The target is a TfoX N-terminal domain-containing protein from Bacteroidota.

Target sequence: MTKAEEFFIQLTSEIPEVERGKMFGSLCMKTPNGKSAAMFWKDNIVVKLSKELSEEALSLEGTKLFEPMEGKPMKEWVQIPFKHKDKWKKFAIISVASVQILKKKVQGKKKK

Starting nanobody, numbered sequentially along the chain: QVQLQESGGGLVAAGGSLRLSCAASGNISSIFVVGWYRQAPGKERELVASILGSGNADYADSVKGRFTISRDNAKNTVYLAMASLKPEDTAVYYCAAARDFPGLFDELGPSDFDYWGQGTQVTVSS

All structures and binding outcomes here are computed predictions, not measurements.

What does F101P/G103D/P110E do in the binder's CDR3?

Result: The design is predicted to bind more tightly and becomes the reference. Phe101 and Gly103 had no steady contacts, whereas Pro101 rests against target Lys72 and Met74, and Asp103 hydrogen-bonds through its backbone to target Trp77. Position 110 gives up its packing on target Lys110. Proline may also stiffen the loop, but the swaps share the credit.

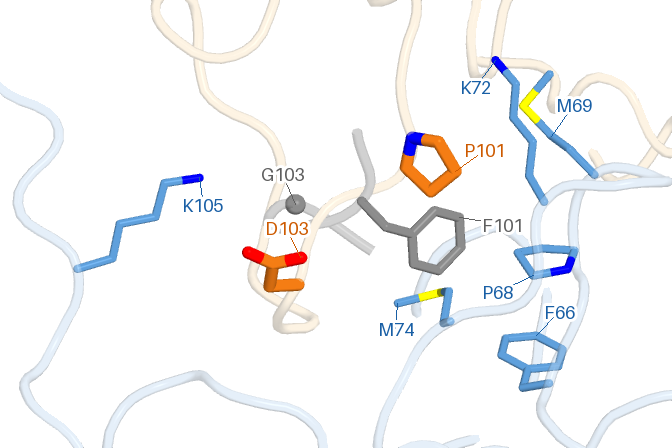
F101P and G103D near target Lys72 and Met74, with old side chains gray, new ones orange and target residues blue. The close-ups each come from a single predicted structure, whose polar contacts are dashed; the description keeps to bonds found in a majority of the models.

How does S54T/R99E, in CDR2 and CDR3, fare?

Result: The calculation favors it, making it the new reference. Thr54 keeps serine's contact with target Trp41 and, with its extra methyl group, also reaches Pro68. Arg99 only brushed the target, while Glu99 forms a backbone hydrogen bond to target Lys72. Removing a positive charge beside that lysine may help too.

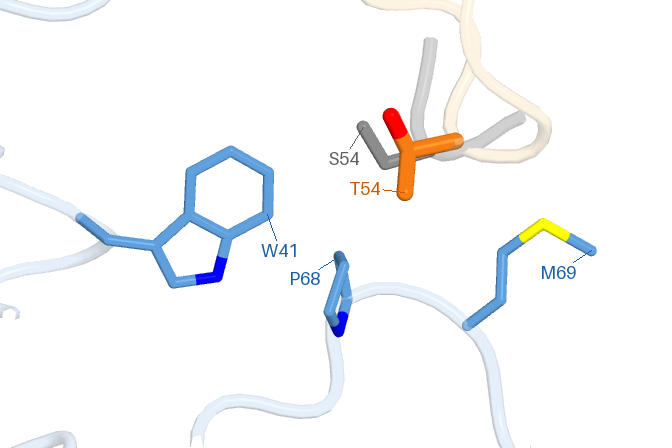
S54T beside target Trp41, Pro68 and Met69.

What happens with S50W/L104D, in CDR2 and CDR3?

Result: Predicted binding is much weaker, so the reference stays. Trp50 leans on target Phe24, which serine hardly reached. Asp104 trades leucine's packing on target Phe24 and Met74 for salt bridges with Lys35 and Lys48. These may be poor compensation for nonpolar contact, though the tryptophan could also be responsible.

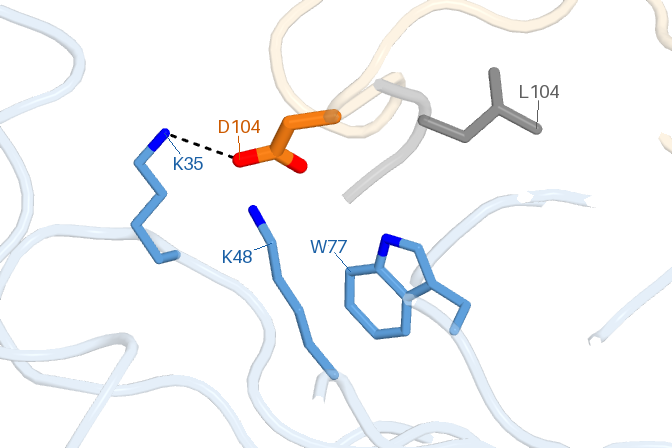
L104D with target Lys35, Lys48 and Trp77, the old binder laid onto the new pose.

What follows from F105S in CDR3?

Result: This swap is strongly disfavored by the calculation. Phe105 sits among target Met23, Met39, Val46, Phe66, Met74 and Trp77. Serine keeps the backbone hydrogen bond to target Ser36, but retains only Trp77 from that group, and the pose shifts. A small polar side chain apparently cannot fill this hydrophobic pocket.

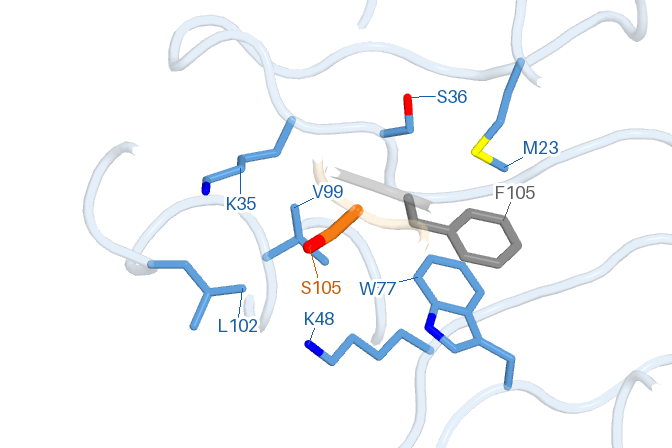
F105S with target Met23, Lys35, Ser36 and Trp77.

How does the design respond to S50E/G53L in CDR2 with G109N in CDR3?

Result: It is predicted to bind far more weakly. Leu53 gains packing on target Met69, while Glu50 and Asn109, like their predecessors, only graze the target. Binder Ser30 and Phe32 lose target Lys72, and Thr54 loses Pro68. Replacing glycines may strain the loops, and a charge near target Phe24 may be costly, but neither effect is isolated.

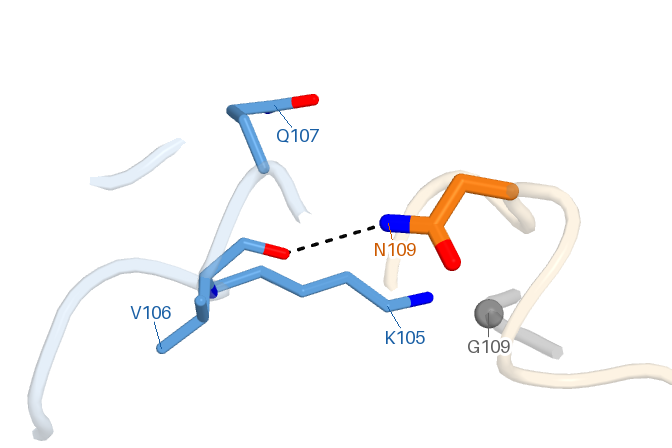
G109N near target Lys105, Val106 and Gln107.

What about L52T/D58E in CDR2 with D112P in CDR3?

Result: The calculation strongly disfavors it and yields no reliable pose. In the reference, Leu52 and Asp58 both lie against target Phe24, Asp58 hydrogen-bonds to its backbone, and Asp112 pairs with target Lys105. The swaps disturb all these positions at once, and the new contacts cannot be read.

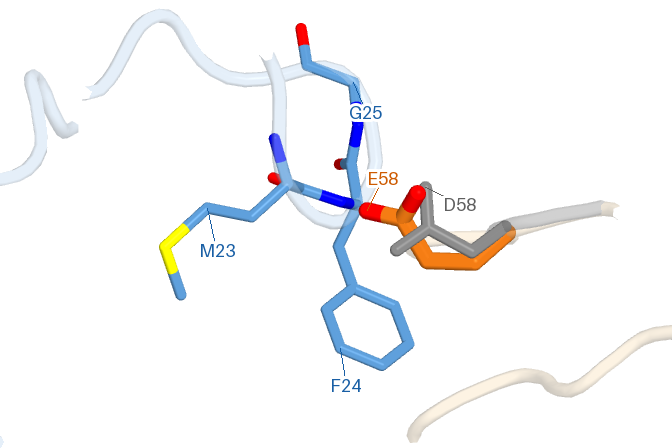
D58E near target Met23, Phe24 and Gly25, the variant laid onto the earlier design's pose.

What does E99R/P101Y do in CDR3?

Result: Much weaker binding is predicted. The restored Arg99 lacks the backbone hydrogen bond to target Lys72. Tyr101 touches target Met74 but misses Lys72, and binder Ser30 lets go of that lysine too. Charge repulsion or a looser loop could explain the loss.

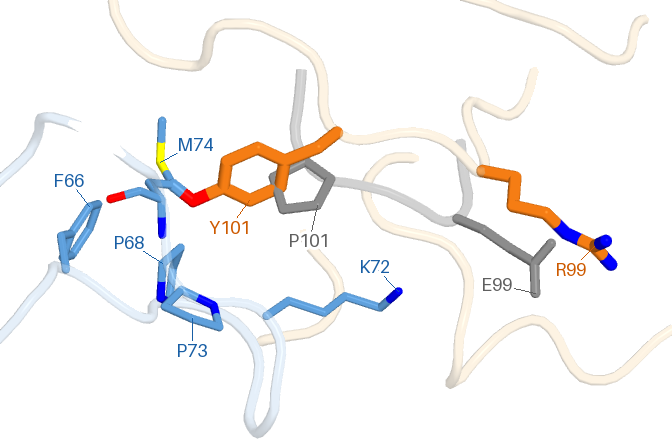
E99R and P101Y near target Lys72, Pro73 and Met74.

How does G53S in CDR2 fare alongside D106A/G109L in CDR3?

Result: The combination is heavily disfavored by the calculation. Ser53 adds little contact, and Ala106 cannot make aspartate's salt bridge to target Lys35, although binder Asp103 takes up that partner. Leu109 gains packing on target Lys105, Val106 and Gln107, but binder Ser30 and Phe32 again lose Lys72. The lost charge or either lost glycine may matter.

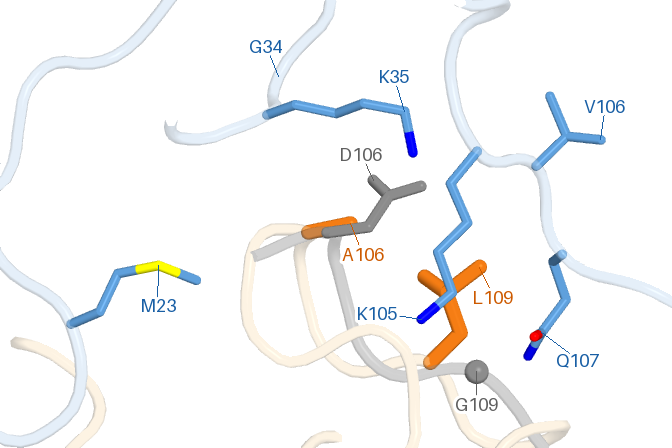
D106A and G109L with target Lys35, Lys105, Val106 and Gln107.

What comes of A57V in CDR2 with L108T in CDR3?

Result: It is predicted to bind far more weakly, with no dependable pose. Ala57 and Leu108 only skim the target, both near Phe24, so their contacts do not explain the drop. The incoming side chains both branch close to the backbone and might distort the loops.

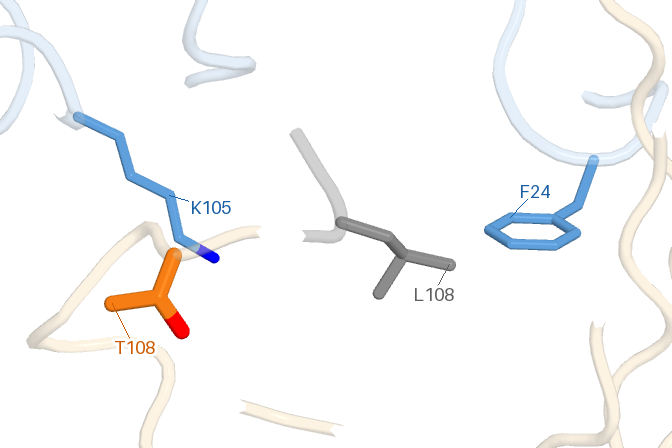
L108T near target Phe24 and Lys105, the variant laid onto the earlier design's pose.

What is the effect of S30I/N56V/F105N, one swap in each CDR?

Result: The calculation disfavors it by a wide margin. Ile30 loses the backbone hydrogen bond to target Lys72, and Val56 keeps Trp41 but loses Phe24. Asn105 forms new hydrogen bonds to target Ser36 and Lys48, yet leaves most of the hydrophobic pocket as the pose shifts. This echoes F105S, suggesting that polar bonds cannot replace the ring.

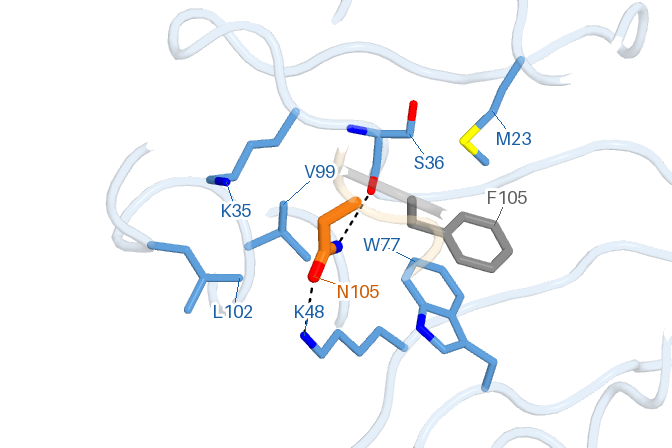
F105N with target Lys35, Ser36, Lys48 and Trp77.

What does P101V do in CDR3?

Result: The variant is predicted to bind more weakly. Valine keeps target Lys72 but loses Met74, and binder Leu104 leaves target Phe24 while gaining Pro68. Since valine is similar in size and also nonpolar, proline's value probably lies in how it shapes the loop, which would fit the tyrosine variant too.

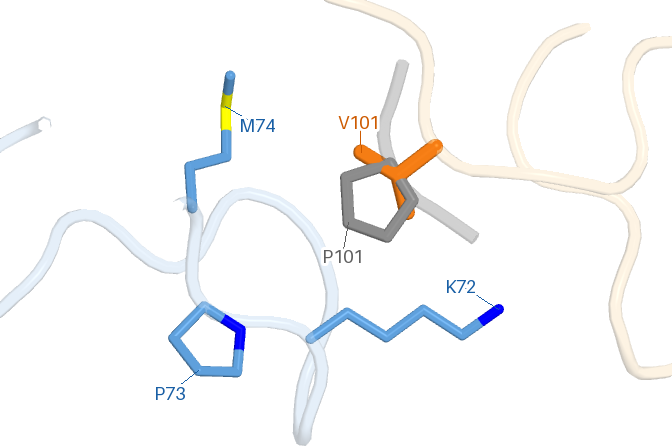
P101V beside target Lys72, Pro73 and Met74.

How do the aromatic swaps T54W/N56Y/L104W, in CDR2 and CDR3, perform?

Result: They are disfavored by the calculation. Trp54 extends its contacts to target Phe24 and Met69, but Tyr56 and binder Asp58 no longer hydrogen-bond to the Phe24 backbone. Trp104 rests on target Trp77 instead of Phe24 and Met74. The added bulk seems to displace a closer fit.

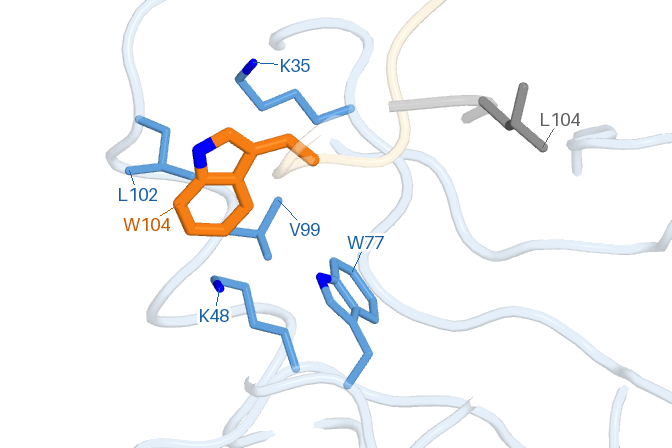
L104W with target Lys48 and Trp77, the old binder laid onto the new pose.

What happens with L108P/G109R in CDR3?

Result: Predicted binding weakens greatly. Neither position has much contact before or after, but the neighboring residues rearrange. Binder Leu104 loses target Phe24 and Met74, and Phe105 loses its backbone hydrogen bond to target Ser36, which Asp106 now engages. This stretch probably helps position the contact residues.

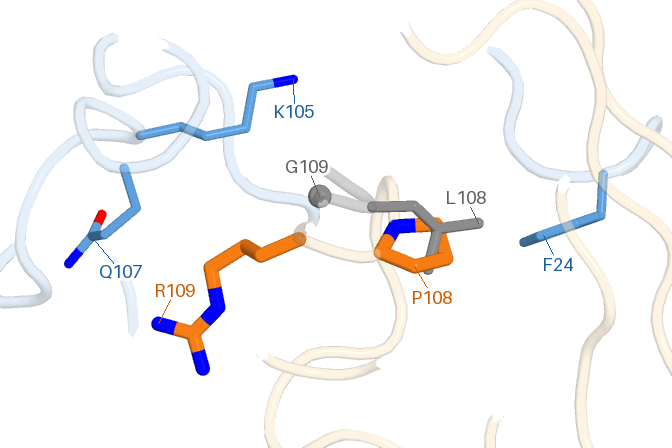
L108P and G109R near target Phe24, Lys105 and Gln107.

What does T54M change in CDR2?

Result: The design is predicted to bind much more weakly. Methionine touches target Trp41 and Pro68 just as threonine does. Elsewhere, binder Pro101 loses target Met74 and Leu104 gains Pro68, modest changes that do not explain so large a drop. Together with the tryptophan variant, this suggests that the site suits a compact side chain.

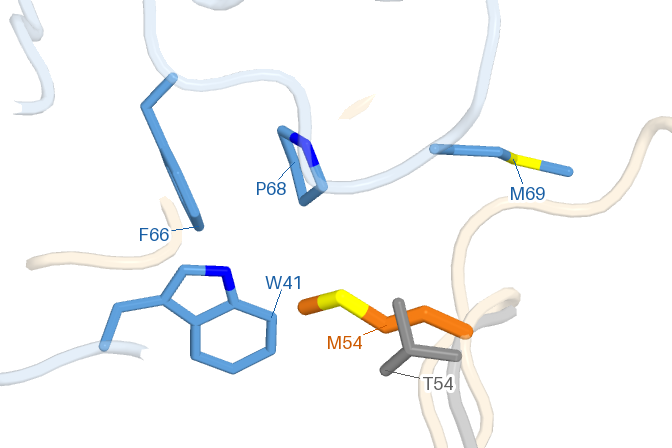
T54M beside target Trp41 and Pro68.

How does E107S in CDR3 compare?

Result: Predicted binding is essentially unchanged, and the reference keeps Glu107. Both residues hydrogen-bond to target Lys105 through their own backbone, which probably explains why the side chain matters little here.

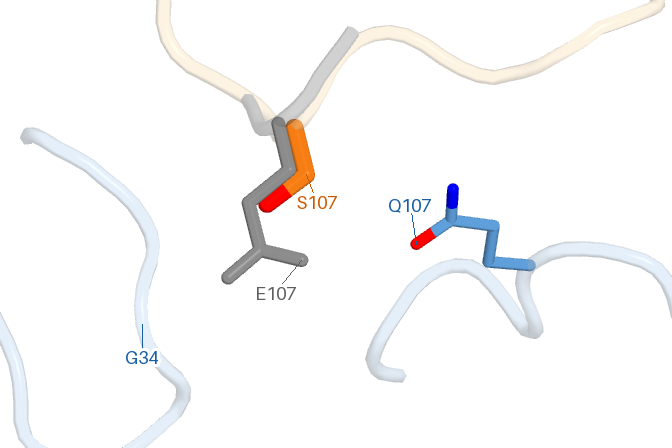
E107S near target Gly34 and Gln107.

What does V33I do in CDR1?

Result: It is predicted to bind more tightly and becomes the reference. Val33 touched target Phe24 in the starting design but lost that contact in the first trial. Isoleucine, one carbon longer, reaches the ring again, and this restored nonpolar packing is the likely source of the gain.

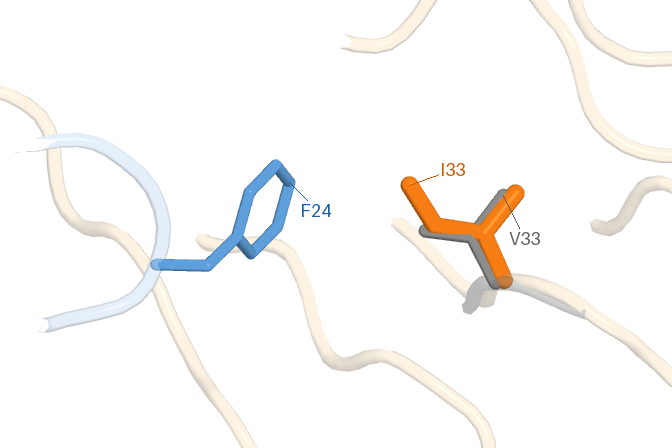
V33I beside target Phe24.

The best design carries V33I/S54T/R99E/F101P/G103D/P110E. It has a confidently modelled interface and is predicted to bind far more tightly than the start.

Final sequence: QVQLQESGGGLVAAGGSLRLSCAASGNISSIFIVGWYRQAPGKERELVASILGTGNADYADSVKGRFTISRDNAKNTVYLAMASLKPEDTAVYYCAAAEDPPDLFDELGESDFDYWGQGTQVTVSS

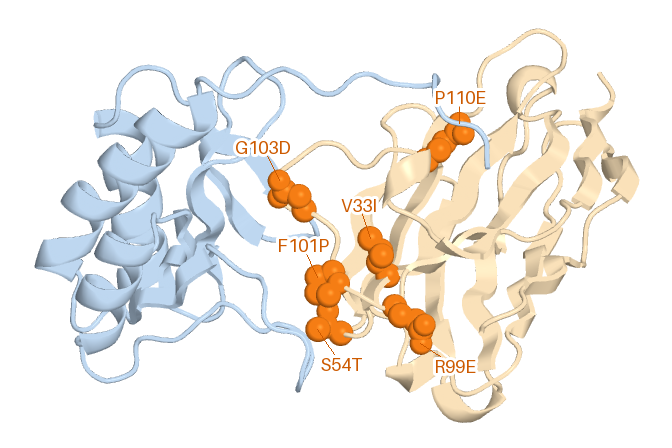
The whole final complex, with the target pale blue, the binder pale orange and side chains that differ from the start as orange spheres.

Against this target, the predictions favor an aromatic anchor at binder position 105, where phenylalanine fills the pocket of target Met23, Met39, Val46, Phe66, Met74 and Trp77. They also favor surrounding target Phe24 with the binder's aliphatic Ile33, Leu52 and Leu104, while the short polar Asn56 and Asp58 hydrogen-bond to its backbone.

Along target Pro68 to Met74, the favored binder has a compact Thr54, a rigid Pro101, the ring of Phe32, and backbone hydrogen bonds from Ser30 and Glu99 to Lys72. Its acidic Asp106 and Asp112 pair with target Lys35 and Lys105, though neither was tested alone. Position 107 tolerates serine.

The predictions argue against small polar residues at binder position 105, long side chains at 54 and replacing Pro101. With less certainty, since the swaps came in groups, they also discourage charge or bulk at 104 and changes to Gly53, Leu108 or Gly109, which may shape the loops despite their slight contact with the target.